Acidic side chains are awkward neighbors for a nonpolar patch: a binder has to cover the patch without stranding the charges away from water. This site on a bacterial ribosome-associated protein posed that problem, with glutamates and aspartates scattered among leucines, valines and aromatic rings.

The target sequence: MIEFELSSEYIELIKLLKRLQLVESGGQAKLVVDEGYVLLNGEVEYRKRAKIRPGDIIEFDGQKILVK

The starting binder, a nanobody: QVQLVESGGGLVQPGGSLRLSCAASGSIDSVNIMGWYRQAPGEQRESVASMSSRGRTLYADSVKGRFTISRDNAKNTVALQMNSLKPEDTAVYYCHAIIRVRGRLRRYWGQGTQVTVSS

Predicted structure:
């Protein structure tokens, strides 16, 4: 499990994926979210700019990310 | 084991054309996203074109109208038709894919193929 510490109130989902280098570009982040490959708190998340806050768990690429 | 095998790079004059191809092989459930990235010496790697299995495409602004990405889902192959090539297109081009293997998504890179546009 990867831990990501926010320095702000939230981070947008596609920015988080890029920040953690789970995708190779912003465009790829959008595609993986649109295709339903990302889970937010156990449910598929289709909103590219979903606001991710401390306590959220993201799943993608065989990784779980705890945002804190 | 999943492998991406690239072909089609080379040396071409400005205004010329090349077609890159990349095939995914191995024990694969599905190839979900395939695309092309490039890196010139001293520069960051950049996205060139990507395509989802449903046919949604993305292109870098610098290549729109000149490059066309296509894929053959039955053969797990992606191609990049590069027309009207310019010296600034000179780079190593990498195939990249997001592939489902045994129910899990994994990321894969090809080894890269050199494209050189020079008179």

Nothing here was made or tested in a lab, and all structures and binding effects are predictions. Residues are numbered sequentially along each chain, not by an antibody scheme. Each variant was built from and compared with the best design up to that point, called the parent.

Let's talk about Asn32Val, in the binder's CDR1 loop. It made little difference to predicted binding. Asparagine had both touched and hydrogen-bonded to the target's Tyr37, while valine kept only the nonpolar contact. That bond appeared dispensable, and the parent stayed as it was.

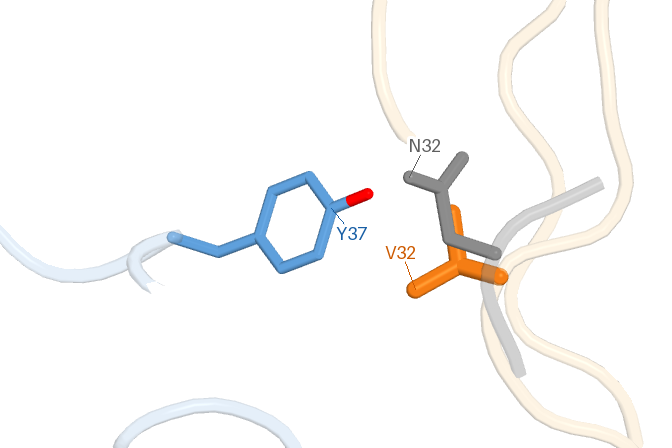
Asn32Val beside the target's Tyr37, with the old side chain in gray, the new one in orange and target residues in blue. In every panel, a dashed line is a polar contact in that particular model; a bond that most other predictions lack is treated as absent in the text.

Relative to the parent, His96Lys in CDR3 weakened the predicted association. Histidine had rested against the target's Glu24 and hydrogen-bonded to its Gln28, and with lysine the complex could not be modelled reliably. A positive charge near glutamate sounds attractive, but a flexible chain may have been a poor substitute for a compact polar ring. Histidine stayed.

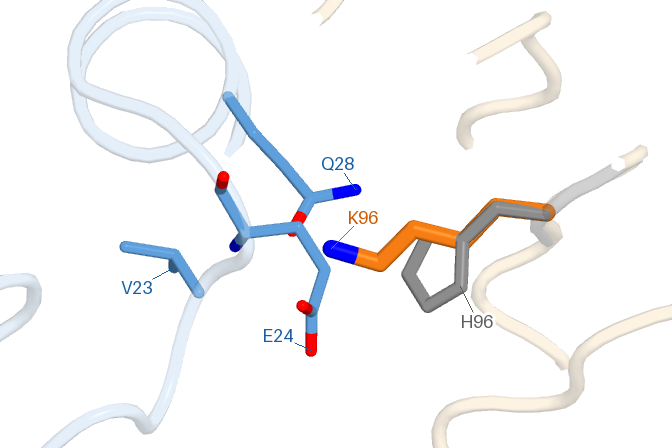
His96Lys laid onto the parent's pose, near the target's Val23, Glu24 and Gln28.

Consider Ser50Glu, in CDR2. It raised the predicted affinity. Serine had only grazed the target's Leu31, whereas glutamate reached the target's Gln28, lying against it and forming a hydrogen bond. An amide can donate such a bond to a carboxylate, which probably let an acid fit even on this acidic surface. This variant became the parent.

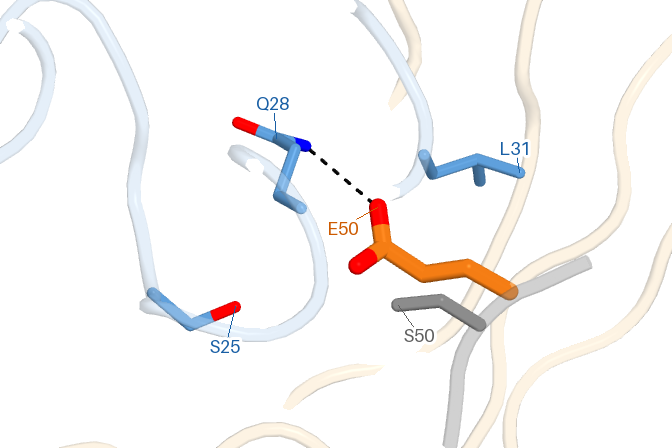
Ser50Glu with the target's Ser25, Gln28 and Leu31.

After Arg56Lys in CDR2 and Leu105Ile and Arg107Leu in CDR3, made together, the binder showed a gain in predicted affinity. Lys56 kept arginine's salt bridge to the target's Asp34 but lost the one to Glu35. Position 105 moved from the target's Tyr37 to its Leu22, Phe60 and Gln63, with a backbone hydrogen bond to Gln63.

At 107, arginine had formed a salt bridge with the target's Glu24 and hydrogen bonds to the backbone of Gln21 and Leu22. Leucine instead lay along the whole stretch from Gln21 to Glu24. Broader nonpolar coverage may have repaid the lost polar bonds, though no single swap could be credited. All three were carried forward.

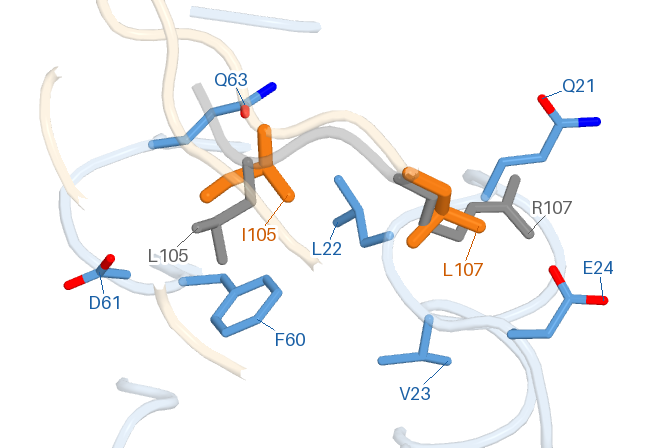
Arg107Leu and Leu105Ile, with the old binder laid onto the new pose, by the target's Gln21 to Glu24, Phe60, Asp61 and Gln63.

With Gly103Phe in CDR3, the predicted affinity stayed about where it was. Glycine had skimmed the target's Gln63, and the much larger ring merely brushed Gly62 and Gln63. It apparently found little to bury itself against, and was not kept.

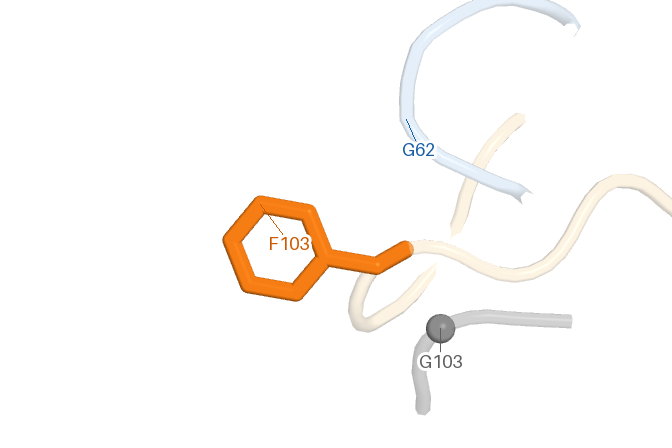
Gly103Phe near the target's Gly62.

Upon Ser52Asn in CDR2, the complex was predicted to form far less readily. Serine had nestled against the target's Glu35 and Tyr37, hydrogen-bonding to the glutamate. The variant had no trustworthy docked structure, so the cause was uncertain, but the larger amide may not have fitted where a hydroxyl did. Serine remained.

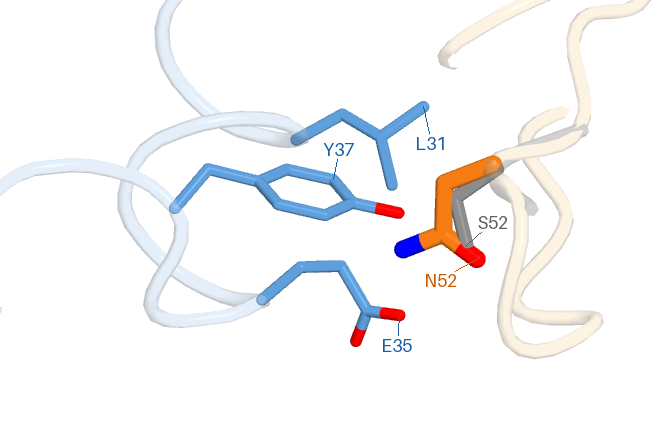
Ser52Asn laid onto the parent's pose, with the target's Leu31, Glu35 and Tyr37.

Let's talk about Leu107Gln. It hurt predicted binding badly. Leucine had covered the target's loop from Gln21 to Glu24, and with glutamine no convincing arrangement emerged. The two side chains are similar in size, which suggested that the polar tip was the trouble. The swap was dropped.

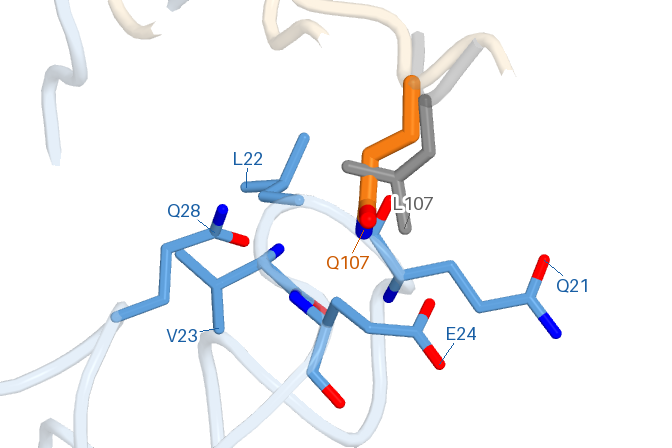
Leu107Gln laid onto the parent's pose, by the target's Gln21 to Glu24 and Gln28.

Relative to the parent, Leu107Asn greatly weakened the modelled association. Asparagine made a hydrogen bond to the backbone of the target's Leu22 but gave up leucine's broad contact with the loop. The binder's Ile105 also lost its backbone bond to the target's Gln63. The new bond seemed poor payment for that buried surface, and leucine stayed.

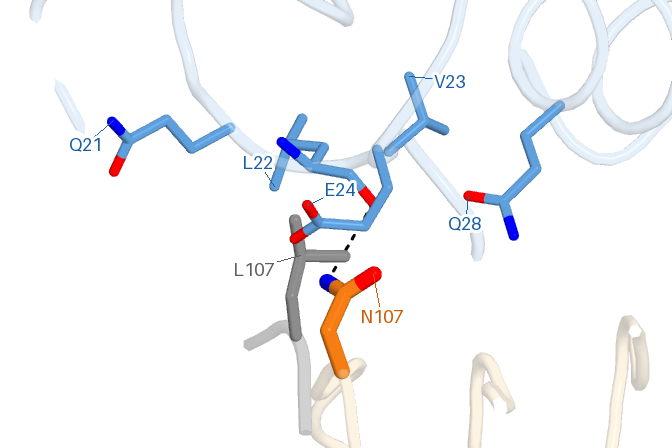
Leu107Asn with the target's Gln21 to Glu24 and Gln28.

Consider Arg54Val, in CDR2. It sharply lowered the predicted affinity. Arginine had hydrogen-bonded to the backbone of the target's Glu35, and the valine variant could not be placed with any certainty. Valine has neither the reach nor the donor groups for that bond, and it removed a positive charge near an acidic patch. Either loss might have mattered, and arginine was retained.

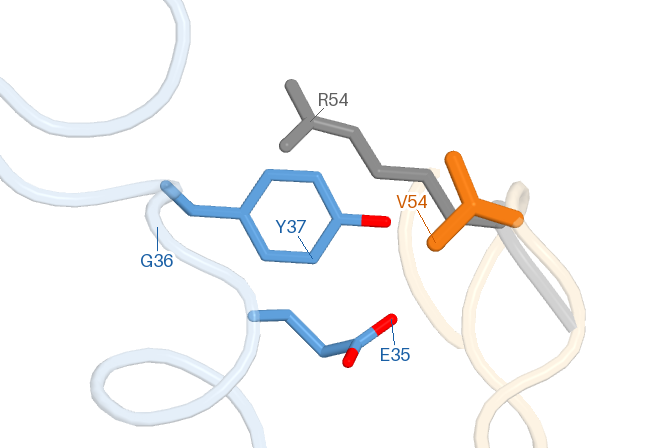
Arg54Val laid onto the parent's pose, near the target's Glu35, Gly36 and Tyr37.

After Ile33Leu in CDR1, the binder showed a large loss in predicted affinity. Isoleucine had sat against Leu31 and Val32 on the target's helix, while leucine yielded no dependable model of the complex. These isomers differ in where they branch, so the position probably demanded a particular shape as well as nonpolar character. The parent was unchanged.

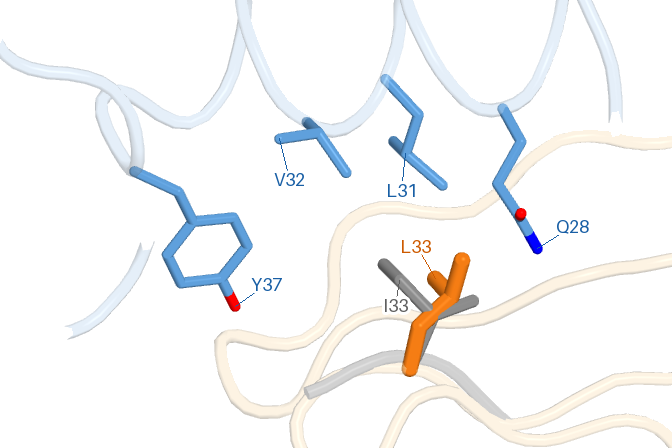
Ile33Leu laid onto the parent's pose, among the target's Gln28, Leu31, Val32 and Tyr37.

With Lys56Thr, the predicted affinity fell. Lysine had lain across the target's Leu31 and Glu35 and formed a salt bridge with Asp34. Threonine still touched Leu31 and hydrogen-bonded to Glu35, but the bridge was gone. A long, positive side chain seemed better suited to these neighboring acids, and lysine stayed.

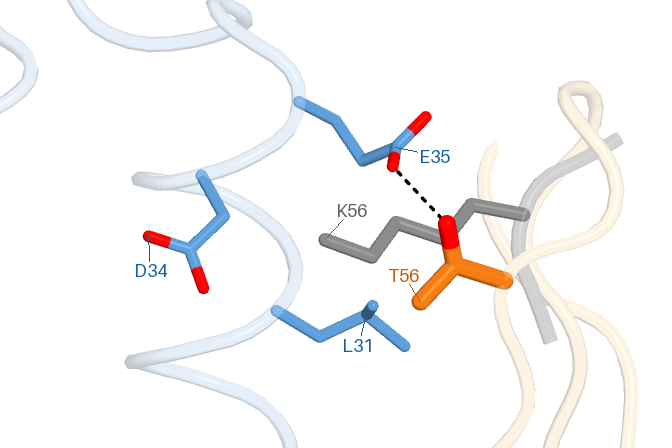
Lys56Thr with the target's Leu31, Asp34 and Glu35.

Upon Glu50Ser, a return to the starting residue, the complex was expected to form much less readily. The swap removed the glutamate that had touched and hydrogen-bonded to the target's Gln28, and left the binding mode unresolved. This agreed with the earlier gain from glutamate, which was kept.

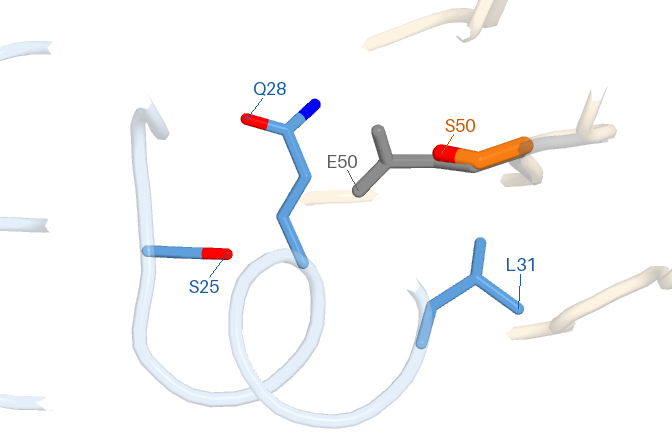
Glu50Ser laid onto the parent's pose, with the target's Ser25, Gln28 and Leu31.

Let's talk about Asn32Val again, this time in the updated parent. It helped predicted binding greatly. Here asparagine touched the target's Tyr37 and Phe60 but no longer had a hydrogen bond to the tyrosine. Valine kept both contacts and added the target's Asp61, while the binder's Ile33 picked up the target's Gln28.

Plausibly, valine now replaced an amide left without a partner beside aromatic rings, whereas the first attempt had cost a hydrogen bond. A swap that is neutral in one background can matter in another. This variant became the parent.

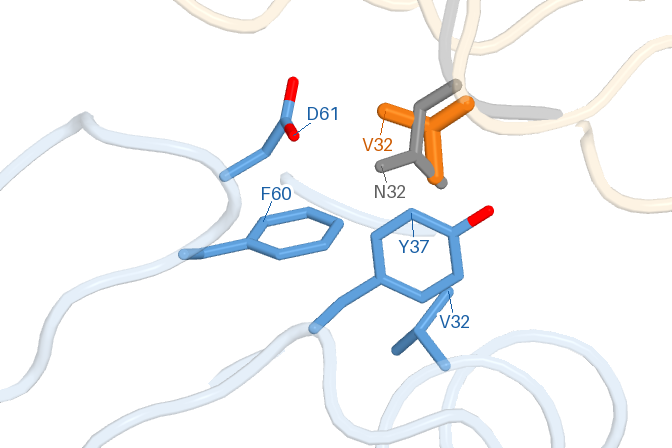
Asn32Val with the target's Val32, Tyr37, Phe60 and Asp61.

Relative to that parent, Ile105Leu did not appreciably alter the predicted association. Leucine kept the contacts with the target's Phe60 and Gln63, including the backbone hydrogen bond, and traded Leu22 for Asp61. Either isomer apparently served here, and isoleucine was left in place.

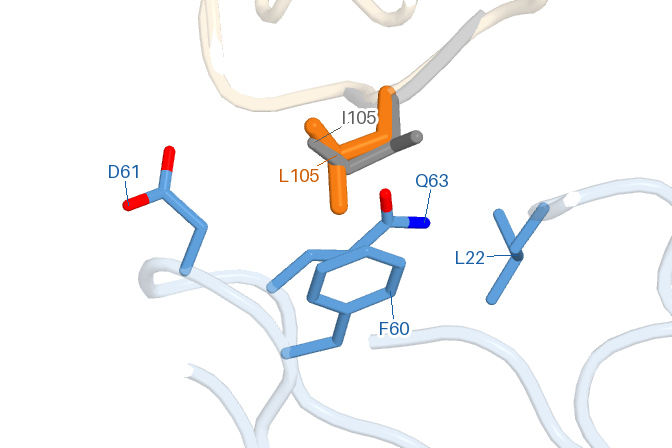
Ile105Leu with the target's Leu22, Phe60, Asp61 and Gln63.

Consider Leu107Ser. It lowered the predicted affinity. In this parent, leucine leaned on the target's Val23 and Glu24. Serine touched and hydrogen-bonded to Glu24 but lost Val23, and the binder's Ile98 slipped away from the target's Val23 and Phe60. The hydroxyl seemingly could not make up for the thinner nonpolar contact, so the swap was discarded.

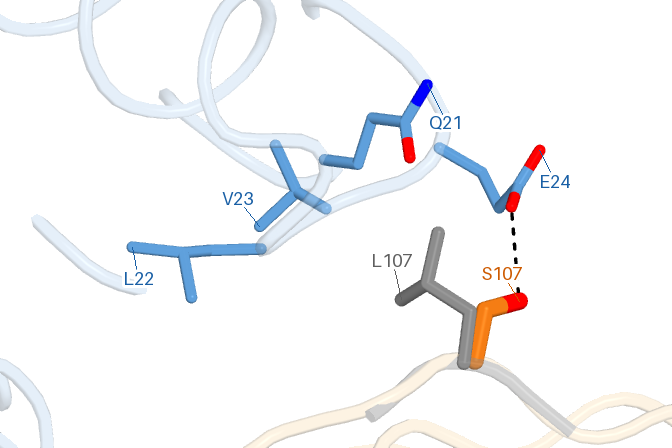
Leu107Ser beside the target's Gln21 to Glu24.

After Ile98Tyr in CDR3, the binder showed a steep loss in computed affinity. Isoleucine had fitted among the target's Val23, Gln28 and Phe60, and tyrosine gave no credible bound structure. The ring was probably too bulky for that enclosed spot, and isoleucine stayed.

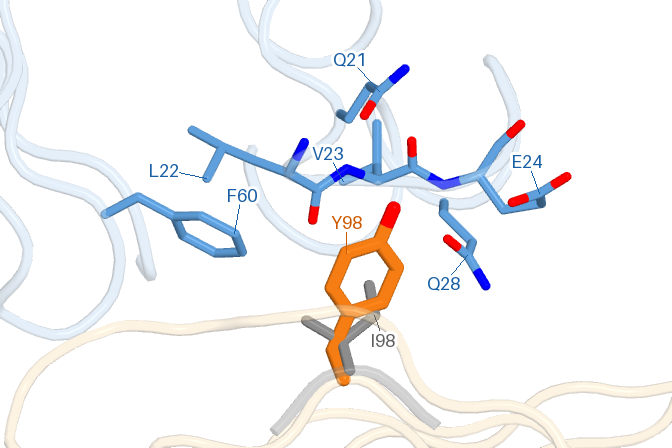
Ile98Tyr laid onto the parent's pose, with the target's Gln21 to Glu24, Gln28 and Phe60.

With Lys56Trp, the predicted affinity fell. Lysine now touched the target's Leu31 and Glu35 without its earlier salt bridge. Tryptophan left Leu31, settled against Asp34 and Glu35, and hydrogen-bonded to Glu35 through both side chain and backbone. These bonds did not explain the decline, but as with threonine, losing a positive charge near the acids might have. Lysine was kept.

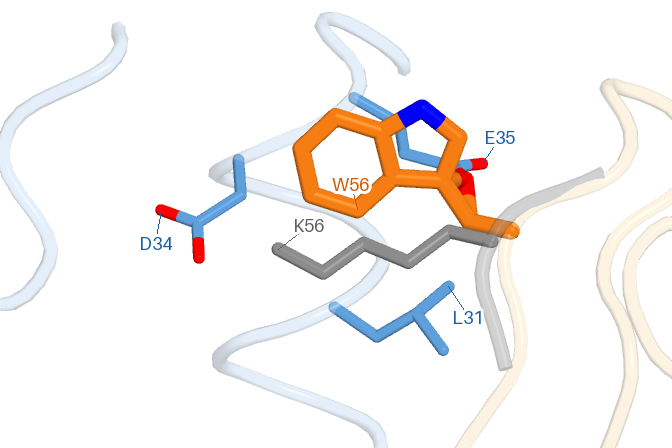
Lys56Trp with the target's Leu31, Asp34 and Glu35.

Upon Ser53Ala in CDR2, the complex was predicted to form about as readily. Serine had made side-chain and backbone hydrogen bonds to the target's Tyr37, which alanine only grazed. Those bonds apparently added little, perhaps because water could replace them. The parent kept its serine.

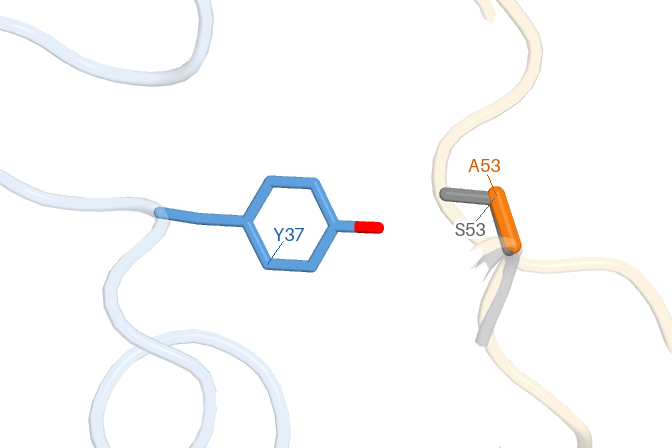
Ser53Ala beside the target's Tyr37.

Let's talk about Leu107Thr. It hurt predicted binding. Threonine preserved the contact with the target's Val23 but exchanged leucine's close fit against Glu24 for a hydrogen bond. As with the other neutral polar replacements, leucine's larger nonpolar surface appeared to be worth more, and the swap was not kept.

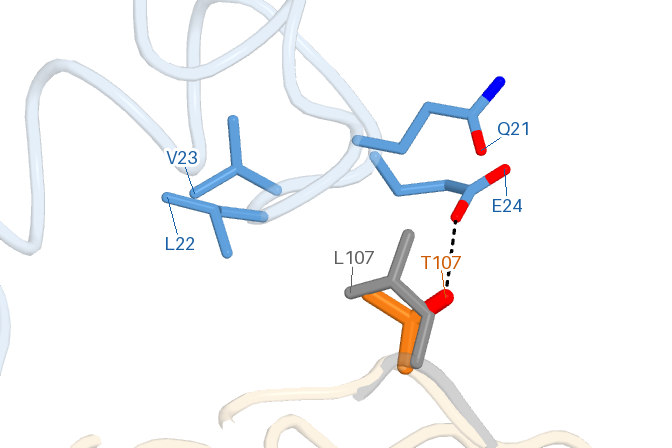
Leu107Thr beside the target's Gln21 to Glu24.

The best design overall carried Asn32Val, Ser50Glu, Arg56Lys, Leu105Ile and Arg107Leu. It was predicted to bind far better than the start, with a confidently modelled interface.

Its sequence: QVQLVESGGGLVQPGGSLRLSCAASGSIDSVVIMGWYRQAPGEQRESVAEMSSRGKTLYADSVKGRFTISRDNAKNTVALQMNSLKPEDTAVYYCHAIIRVRGRIRLYWGQGTQVTVSS

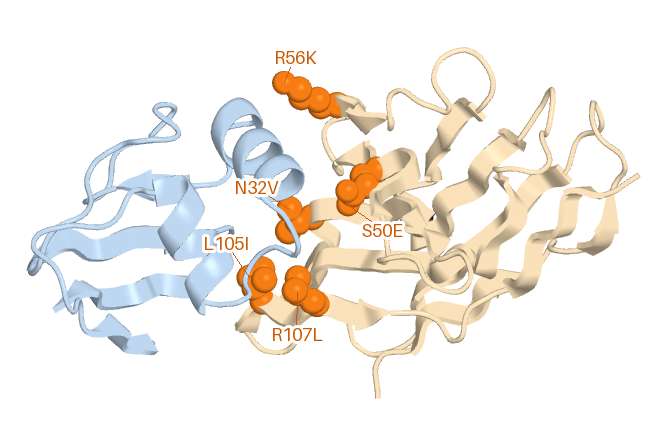
The whole final complex, with the target in pale blue, the binder in pale orange and side chains that differ from the start as orange spheres.

For this target, the predictions favor closely fitted aliphatic side chains on the binder. These were Val32 against the target's Tyr37 and Phe60, Ile33 against its helix at Leu31, Ile98 between its Val23 and Phe60, and Leu107 over its Val23 and Glu24. Binder position 105 accepted either isoleucine or leucine.

Among polar positions, they favor Glu50 and His96 as partners for the target's Gln28, with a small Ser52 and positive Arg54 and Lys56 around the target's Glu35. The swaps tried at binder positions 53 and 103 mattered little. The predictions argue against extra bulk at 52 or 98, altered branching at 33, lysine at 96, uncharged residues at 54 or 56, and trading the leucine at 107 for a hydrogen bond.